# Changing a nanobody against a Chloroflexus ASCH domain protein

A helix-borne tyrosine is the only aromatic residue in this site on the target, an ASCH domain-containing protein from Chloroflexus. The site also takes in a strand, where valine and isoleucine lie between a glutamate and an arginine.

Target sequence: MQLSPQLWQQIIAATQSQPTWHERLSRWYHTQSNPTIHLVILREPYLSRILSGQKRIESRFAHDRRPPFGRVAVGDILLLKGAGGPLAGLALATEVISRPLSAGEIHEIRRAYEHDLAIADPDFWSAHATARYVTLVWIDDVWPLPPLPLPRRDRRGWVIVQR

Starting nanobody: EVQLVESGGGLVQPGGSLRLSCAASGFTPSGKTLAWFRQAPGKEREGVSGILVLLGDIYYADSVKGRFTISSDNAKNTVYLQMNSLRPEDTAVYYCARILSWNGDSIDEGGAAYWGKGTLVTVSS

Modelled complex:
């Protein structure tokens, strides 16, 4: 997926008051180097919980090895977008676990990470009980953006962004 | 402050055993990946073993499979490396590190952080 140069300039400009983010994005935009940038689509309350720091881990469960499984590295940049809404923030991936799941292991994931996942949906764990893969991404260095419209339909929940 | 402190190194004869400890502070090891690396004189540092604490995913380098056992004690925030049937080629400084990005495959230095200062293991007659 590619974002327009105009949108990139808006995102970079919106970080002007945070020199670390401004420098990080400017360097990435001009150098073609690491890291990978991901568009992460989130429903409420999870988007708000990431932006507030309450949700420290984002999880993705799947029956196959689709992104983000095996595709996220430490230092990768996350563009946080509301489902059906605008870009609303930036974050870093600071730790990543990708692993297969066998029967019953969903309970171990819950036990280990439930607090930092900040799950609000009472059916969350039963809905993922038969998932065969999990990606866990630790989120830090969160920076809220003014809402920036992204003119596309949200067909997937996690998209690797091309320049 | 995240810290890892190794202990348990020493001099041992070939065929002997040692148990290394990696004590963690500044974080809880549960749900995290810790690993042992080693560096022999004149060689590059190599991954030896790793454990995803609580979930129990474990890695061993081929050179140590069947001889070394990694384990954890969550009550003590400590990971252990039990080294049996030691050989002269196991002589190295052993380091503990946190693995920030791991998918169950081999342990390499590029994914490691928060290194301890190391503990020397010498296997010599």
């Amino acid at each position: 997926m590619q974002l327009s140069p105009q949108l990139w300039q808006q995102i970079i400009a919106a970080t002007q008051s945070q020199p670390t983010w401004h420098e990080r994005l400017s360097r990435w935009y001009h150098t073609q180097s690491n890291p990978t940038i991901h568009l992460v689509i989130l429903r409420e309350p999870y988007l708000s919980r990431i932006l507030s720091g309450q949700k420290r881990i984002e999880s993705r469960f799947a029956h196959d090895r689709r992104p983000p499984f095996g595709r996220v590295a430490v230092g990768d940049i996350l563009l946080l977008k509301g489902a059906g809404g605008p870009l609303a923030g930036l974050a870093l991936a600071t730790e990543v676990i990708s692993r297969p799941l066998s029967a019953g292991e969903i309970h171990e994931i819950r036990r280990a990470y439930e607090h930092d996942l900040a799950i609000a949906d009472p059916d969350f764990w039963s809905a993922h009980a038969t998932a065969r893969y999990v990606t866990l991404v630790w989120i830090d260095d969160v920076w809220p953006l003014p809402p920036l419209p992204l003119p596309r339909r949200d067909r997937r929940g996690w998209v690797i962004v091309q320049r | 402050e995240v810290q890892l402190v190794e202990s348990g190194g020493g001099l041992v004869q070939p065929g002997g055993s040692l148990r290394l400890s990696c004590a963690a502070s500044g974080f809880t090891p549960s749900g995290k990946t810790l690993a042992w690396f080693r560096q022999a004189p004149g060689k590059e540092r190599e991954g030896v073993s790793g454990i995803l604490v609580l979930l129990g995913d474990i890695y061993y380098a081929d050179s140590v499979k069947g001889r070394f056992t990694i384990s954890s004690d969550n009550a003590k925030n400590t990971v252990y490396l039990q080294m049996n049937s030691l050989r002269p080629e196991d002589t190295a400084v052993y380091y503990c590190a946190r693995i920030l990005s791991w998918n169950g495959d081999s342990i390499d230095e590029g994914g490691a952080a928060y290194w301890g200062k190391g503990t020397l293991v010498t296997v010599s007659s």

Every structure and every effect on binding described here is computed, not measured. Numbering runs sequentially along each chain and follows no antibody scheme.

In the starting binder's first recognition loop, CDR1, Gly31 makes a backbone hydrogen bond to target Tyr113, and Lys32 forms a salt bridge with target Glu95. In CDR2, Leu52 rests on target Ile97, Leu54 and Leu55 lie against the target helix, and Asp57 pairs with target Arg99. In CDR3, Arg98 pairs with target Glu95, while Leu100 and Trp102 bond backbone to backbone with target Val96.

Each mutant is built on, and compared with, the best binder so far, called the working design. Residues belong to the binder unless marked as the target's.

1. Problem: Which way does binding move with Gly31 to Thr, Ser101 to Tyr, Ile107 to Val and Gly111 to Asn? Solution: Sharply upward in the prediction, and this becomes the working design. Thr31 keeps the backbone bond to target Tyr113 and adds packing that glycine, lacking a side chain, does not supply. Tyr101 settles against target Val96, which serine only grazes. Leu54 gains contact with target Glu108 and Tyr113, Leu55 trades those for target Glu105, and Leu52 loosens from target Ile97. Positions 107 and 111 make no lasting contact, so Thr31 and Tyr101 are the likelier contributors, though neither is tested alone.

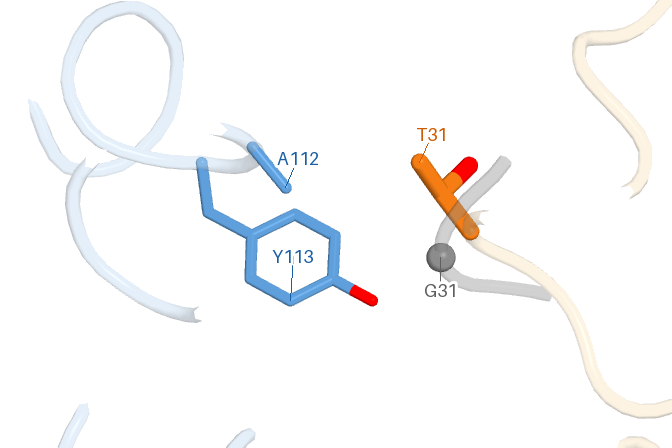
Gly31 to Thr beside target Ala112 and Tyr113, with the old residue gray, the new one orange and the target's residues blue. In every panel, a dashed line is a polar contact in that particular model; the description keeps to bonds found in a majority of the models.

2. Problem: Do Thr33 to Ser, Gly56 to Ser, Tyr101 to Glu and Asn103 to Asp improve or worsen binding? Solution: They greatly worsen predicted binding. Glu101 leaves target Val96 for target Ala73 and Val74, hydrogen bonding to the latter's backbone. A charge may be a poor substitute for a ring on this nonpolar patch. Positions 33 and 56 stay off the target and 103 only brushes it, but their effects cannot be separated out.

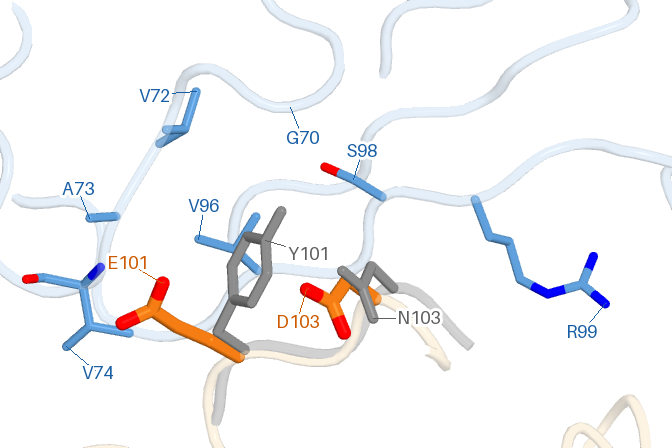
Tyr101 to Glu and Asn103 to Asp near target Ala73, Val74, Val96 and Ser98.

3. Problem: Is binding diminished by Leu52 to Val with Leu100 to Phe? Solution: Yes, severely in the model, which finds no reliable placement for the binder. In the working design, Leu100 fits against target Val74 and Glu95 while its backbone bonds to target Val96. A bulkier ring might disturb that pairing, and the shorter Val52 might fall out of reach of target Ile97.

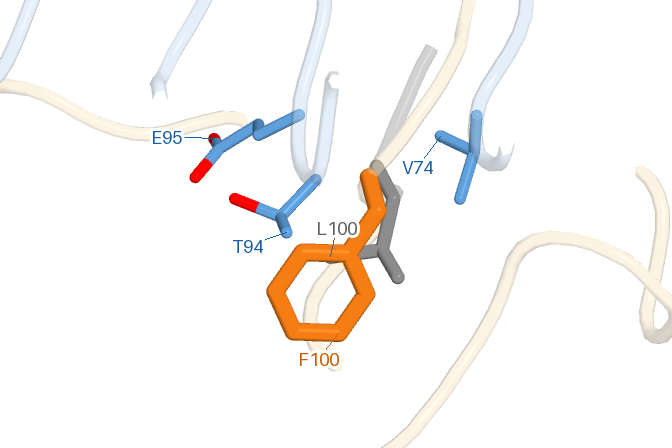
Leu100 to Phe beside target Val74, Thr94 and Glu95.

4. Problem: Estimate whether Leu55 to Tyr, Ile99 to Tyr, Leu100 to Tyr and Tyr101 to Arg improve, impair or maintain binding. Solution: They are expected to impair it badly, and the complex is too uncertain to read new contacts from. Rings may crowd the places where Leu55 meets target Arg99 and Glu105 and where Leu100 meets the target strand. Arg101 also puts a charge where tyrosine covers target Val96.

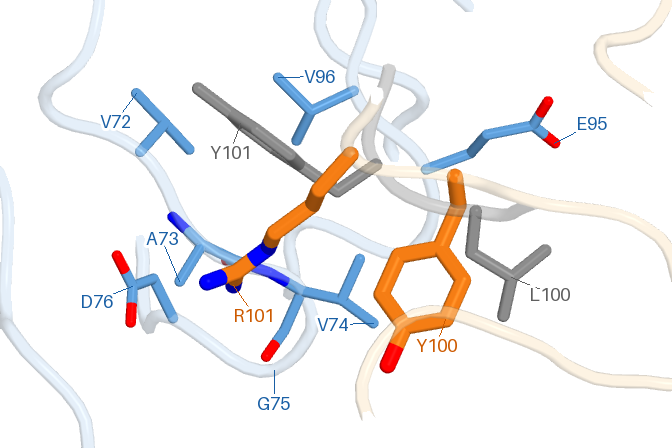
Leu100 to Tyr and Tyr101 to Arg, laid onto the working design's pose near target Val74, Glu95 and Val96.

5. Problem: After Thr31 to Gly, Leu55 to Thr and Leu100 to Pro, does binding go down? Solution: Yes, computed binding falls steeply, with no trustworthy pose. Proline has no backbone NH and suits strand pairing poorly, so it may break the link to target Val96. The other changes remove the side chain that lies on target Tyr113 and shorten the one that reaches target Glu105.

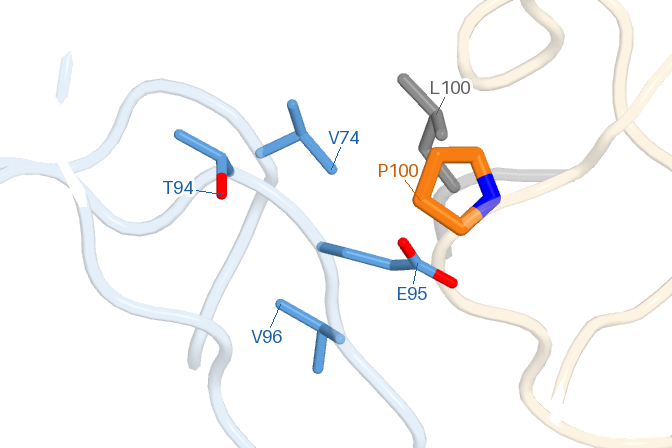
Leu100 to Pro, laid onto the working design's pose near target Val74, Glu95 and Val96.

6. Problem: Is there any binding penalty from Leu55 to Ile and Arg98 to Gly? Solution: Yes, a heavy predicted penalty, and the binder's position is unresolved. Glycine cannot replace the salt bridge from Arg98 to target Glu95 and may loosen the base of CDR3. Isoleucine, which branches nearer the backbone than leucine, may also fit less well against target Arg99 and Glu105.

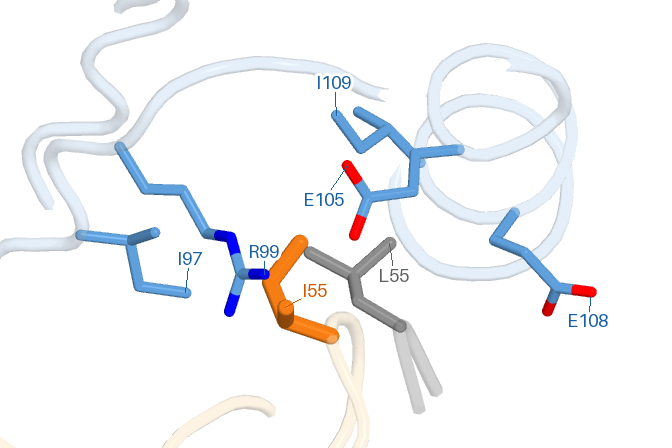
Leu55 to Ile among target Arg99, Glu105, Glu108 and Ile109.

7. Problem: In which direction do Lys32 to Tyr, Leu100 to Tyr and Trp102 to Gln move binding? Solution: Far downward by prediction, with no dependable complex. Tyr32 lacks the charge that pairs with target Glu95. The other changes alter both residues whose backbones bond to the target strand at Val96 and Ser98, and their side chains may help hold that alignment.

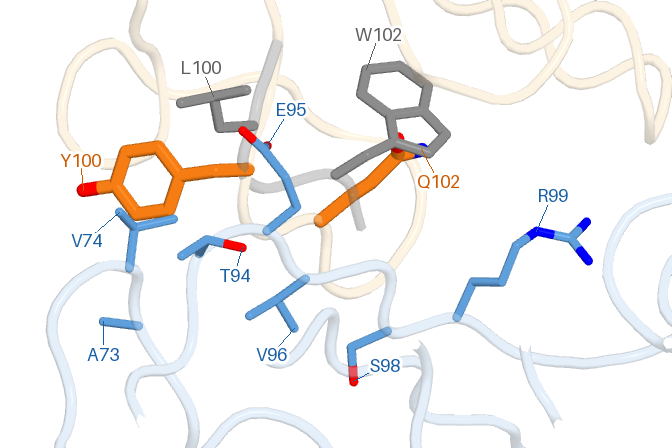
Leu100 to Tyr and Trp102 to Gln along target Val74, Glu95, Val96 and Ser98.

8. Problem: Is binding better or worse with Lys32 to Tyr, Leu54 to Asn, Asp57 to Gln and Asn103 to Glu? Solution: Much worse as modelled, and no clear pose emerges. The mutant gives up charges that pair with target Glu95 and Arg99, and puts a polar amide where Leu54 covers target Ala112 and Tyr113. Any of these could matter more than position 103, which only skims the target.

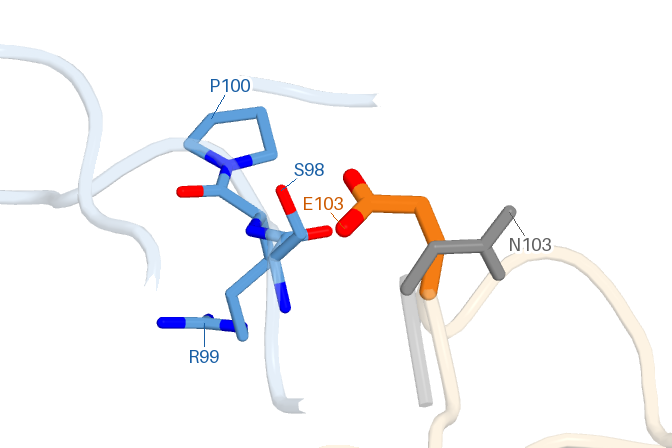
Asn103 to Glu, laid onto the working design's pose near target Ser98, Arg99 and Pro100.

9. Problem: Do Pro29 to Val, Thr33 to Ser, Ile58 to Thr and Tyr101 to Glu diminish binding? Solution: Yes, predicted binding is diminished. Glu101 again exchanges packing on target Val96 for a hydrogen bond to the backbone of target Val74, while the other changed residues stay clear of the target. Renewed contact of Leu52 with target Ile97 and of Leu55 with target Glu108 does not compensate. Glu101 is the natural suspect, although Ser33 accompanies it both here and in mutant 2.

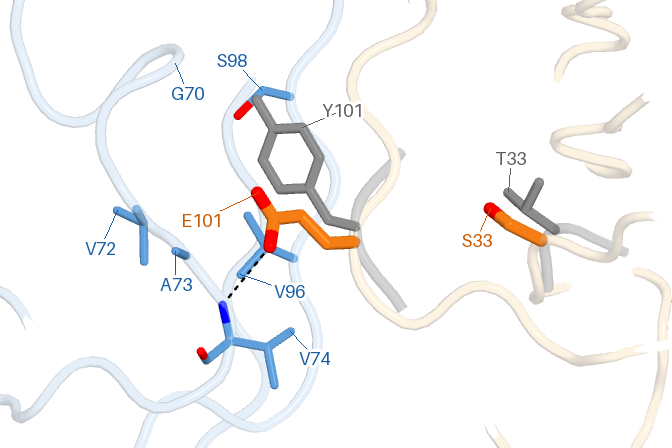
Tyr101 to Glu and Thr33 to Ser, with target Ala73, Val74 and Val96.

10. Problem: Estimate the effect on binding of Thr33 to Ile with Gly56 to Ser. Solution: Binding is expected to improve, and both changes enter the working design. Ile33 reaches target Ile97, whereas threonine makes no stable contact. Leu52 and Trp102 also close on that residue, and Leu55 regains target Glu108. Ser56 stays off the target, so better burial of the hydrophobic target Ile97 is a plausible explanation, though neither change is isolated.

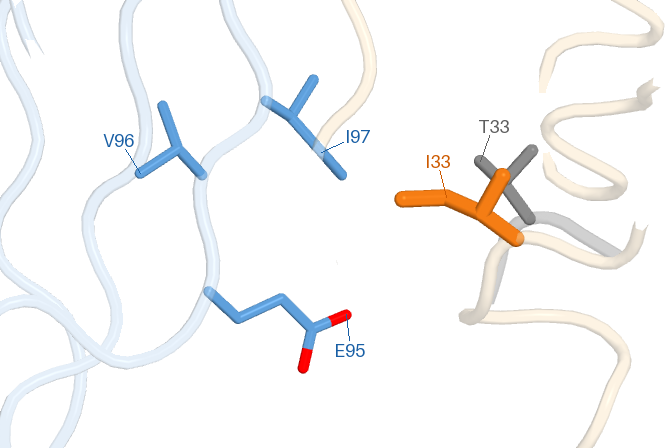
Thr33 to Ile beside target Glu95, Val96 and Ile97.

11. Problem: Does binding drop after Pro29 to Ile, Leu54 to Phe and Ile58 to Thr? Solution: No, computed binding rises, and this becomes the working design. Phe54 keeps leucine's contacts with target Glu108, Ala112 and Tyr113 and adds target Ile109, suggesting that the broader ring covers the helix better. Positions 29 and 58 make no lasting contact but could act indirectly. The gain comes even though Lys32 loses its salt bridge to target Glu95 and Asp57 keeps only its charge pairing with target Arg99.

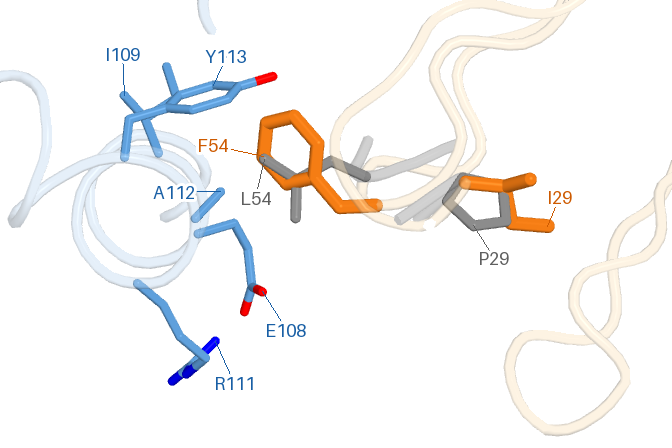
Leu54 to Phe and Pro29 to Ile, with target Glu108, Ile109, Ala112 and Tyr113.

12. Problem: Do Leu52 to Arg and Asp57 to Asn carry a binding penalty? Solution: Yes, a large one in the model, which cannot place the binder with confidence. Arginine brings a long, charged chain to where leucine covers target Ile97. Asparagine keeps aspartate's shape but lacks the charge for a salt bridge to target Arg99. Either could be responsible.

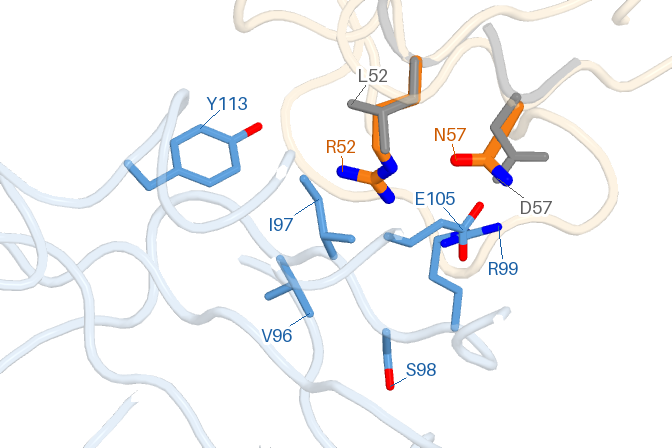
Leu52 to Arg and Asp57 to Asn, laid onto the working design's pose near target Ile97 and Arg99.

13. Problem: Which way does binding shift with Leu52 to Ile and Tyr101 to Phe? Solution: Steeply downward in the prediction, leaving no credible pose. Both changes are conservative: one moves a branch next to target Ile97, and the other removes a hydroxyl from the ring on target Val96. The known contacts do not explain so large a loss.

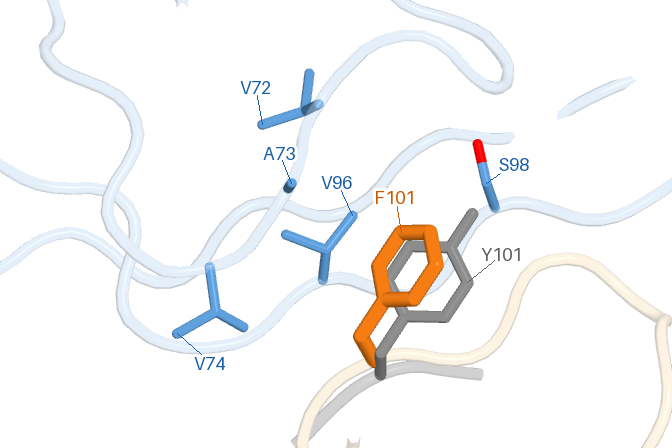
Tyr101 to Phe near target Val72, Val74 and Val96.

14. Problem: Do Arg98 to Pro, Tyr101 to Ser and Asn111 to Phe help or harm binding? Solution: They greatly harm predicted binding. Pro98 loses the salt bridge to target Glu95, Ser101 scarcely reaches target Val96, and Phe111 finds no steady partner. Although Ile33 lies more consistently on target Ile97, the lost charge pair and ring probably outweigh that.

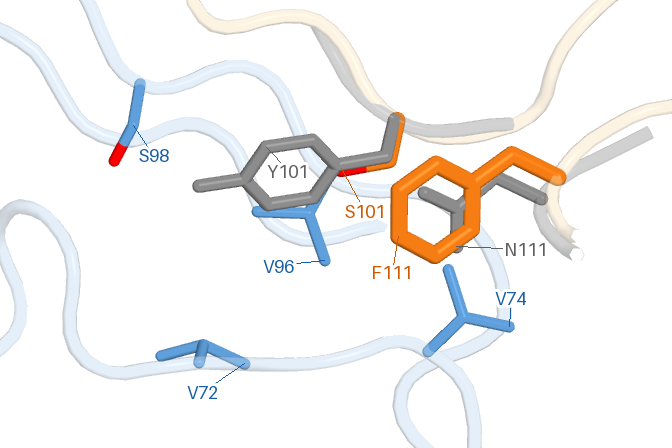
Tyr101 to Ser and Asn111 to Phe, with target Val72, Val74 and Val96.

15. Problem: Is binding reduced by Phe54 to Met, Arg98 to Lys and Trp102 to Tyr? Solution: Yes, modelled binding is much reduced. On the helix, Met54 holds only target Ala112. Tyr102 keeps the backbone bonds but loses tryptophan's contact with target Ile97, which Ile33 does touch. Lys98 preserves the salt bridge to target Glu95 and Lys32 regains its own, so lost aromatic packing is a likelier cause than lost polar bonds.

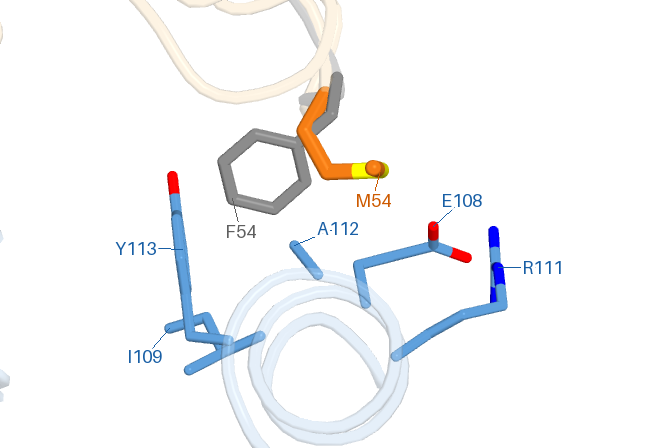
Phe54 to Met against target Glu108, Ile109, Ala112 and Tyr113.

16. Problem: Estimate how binding responds to Ile99 to Val, Tyr101 to Gln and Ser106 to Gly. Solution: It is expected to weaken. Gln101 still touches target Val96 and adds hydrogen bonds to the backbone of target Val72 and Val74, but Leu100 slips off target Val74. Position 99 remains marginal and 106 out of contact. The new bonds may do little more than replace bonds to water, and glycine may slacken the loop.

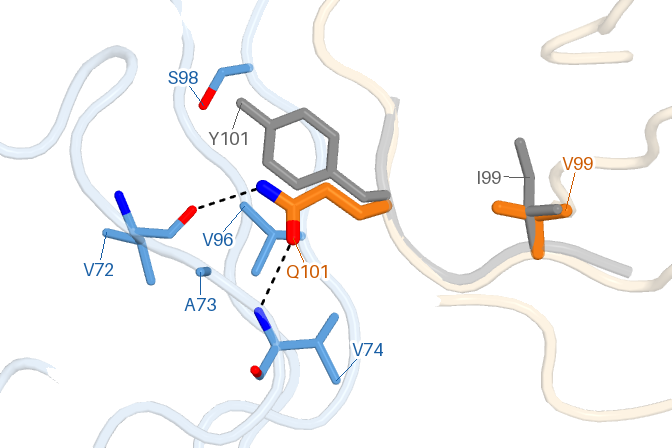
Tyr101 to Gln and Ile99 to Val, with target Val72, Val74 and Val96.

17. Problem: Does binding fall with Asp57 to Thr, Ile99 to Val, Leu100 to Glu and Tyr101 to Arg? Solution: Yes, predicted binding falls a long way, and the pose is uncertain. Thr57 cannot form the salt bridge to target Arg99. Glu100 may be repelled by target Glu95, and Arg101 would bring a charge to the nonpolar target Val96.

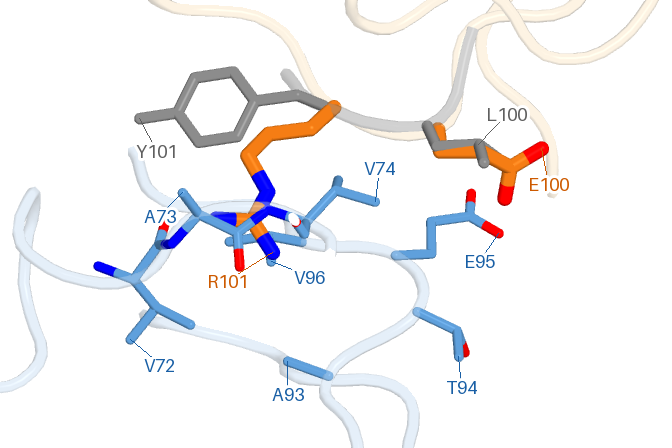
Tyr101 to Arg and Leu100 to Glu, laid onto the working design's pose near target Val74, Glu95 and Val96.

The best design overall is mutant 11, which has a confidently modelled interface and is predicted to bind far better than the start. It carries Thr31, Tyr101, Val107 and Asn111 from mutant 1, Ile33 and Ser56 from mutant 10, and its own Ile29, Phe54 and Thr58.

Final sequence: EVQLVESGGGLVQPGGSLRLSCAASGFTISTKILAWFRQAPGKEREGVSGILVFLSDTYYADSVKGRFTISSDNAKNTVYLQMNSLRPEDTAVYYCARILYWNGDSVDEGNAAYWGKGTLVTVSS

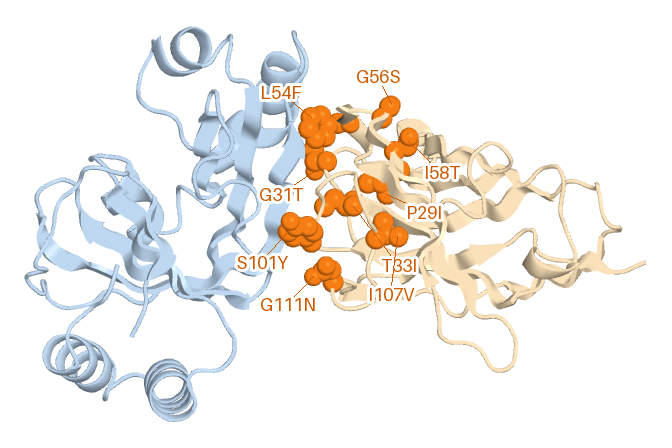
The whole final complex, with the target pale blue, the binder pale orange and side chains that differ from the start as orange spheres.

For this target, the predictions favor a CDR3 that pairs its backbone with target Val96 and Ser98 and surrounds the pairing with large, mostly nonpolar side chains: Leu100 on target Val74, Tyr101 on target Val96 and Trp102 on target Ile97. Leu52 and, less steadily, Ile33 also cover target Ile97. Along the target helix, they favor a small threonine at 31, an aromatic ring at 54 and leucine at 55. The favored charges are Arg98 opposite target Glu95 and Asp57 opposite target Arg99, while the Lys32 salt bridge appears dispensable.

Because every mutant combines changes, these preferences are inferences. The predictions weigh against removing either favored charge, putting charges at 52, 100 or 101, placing proline in the contacting stretch of CDR3, and trading aromatic packing for extra hydrogen bonds. Even close substitutes deserve caution at Leu52, Leu55, Leu100 and Tyr101, since every mutant that replaces one of them is predicted to bind less well.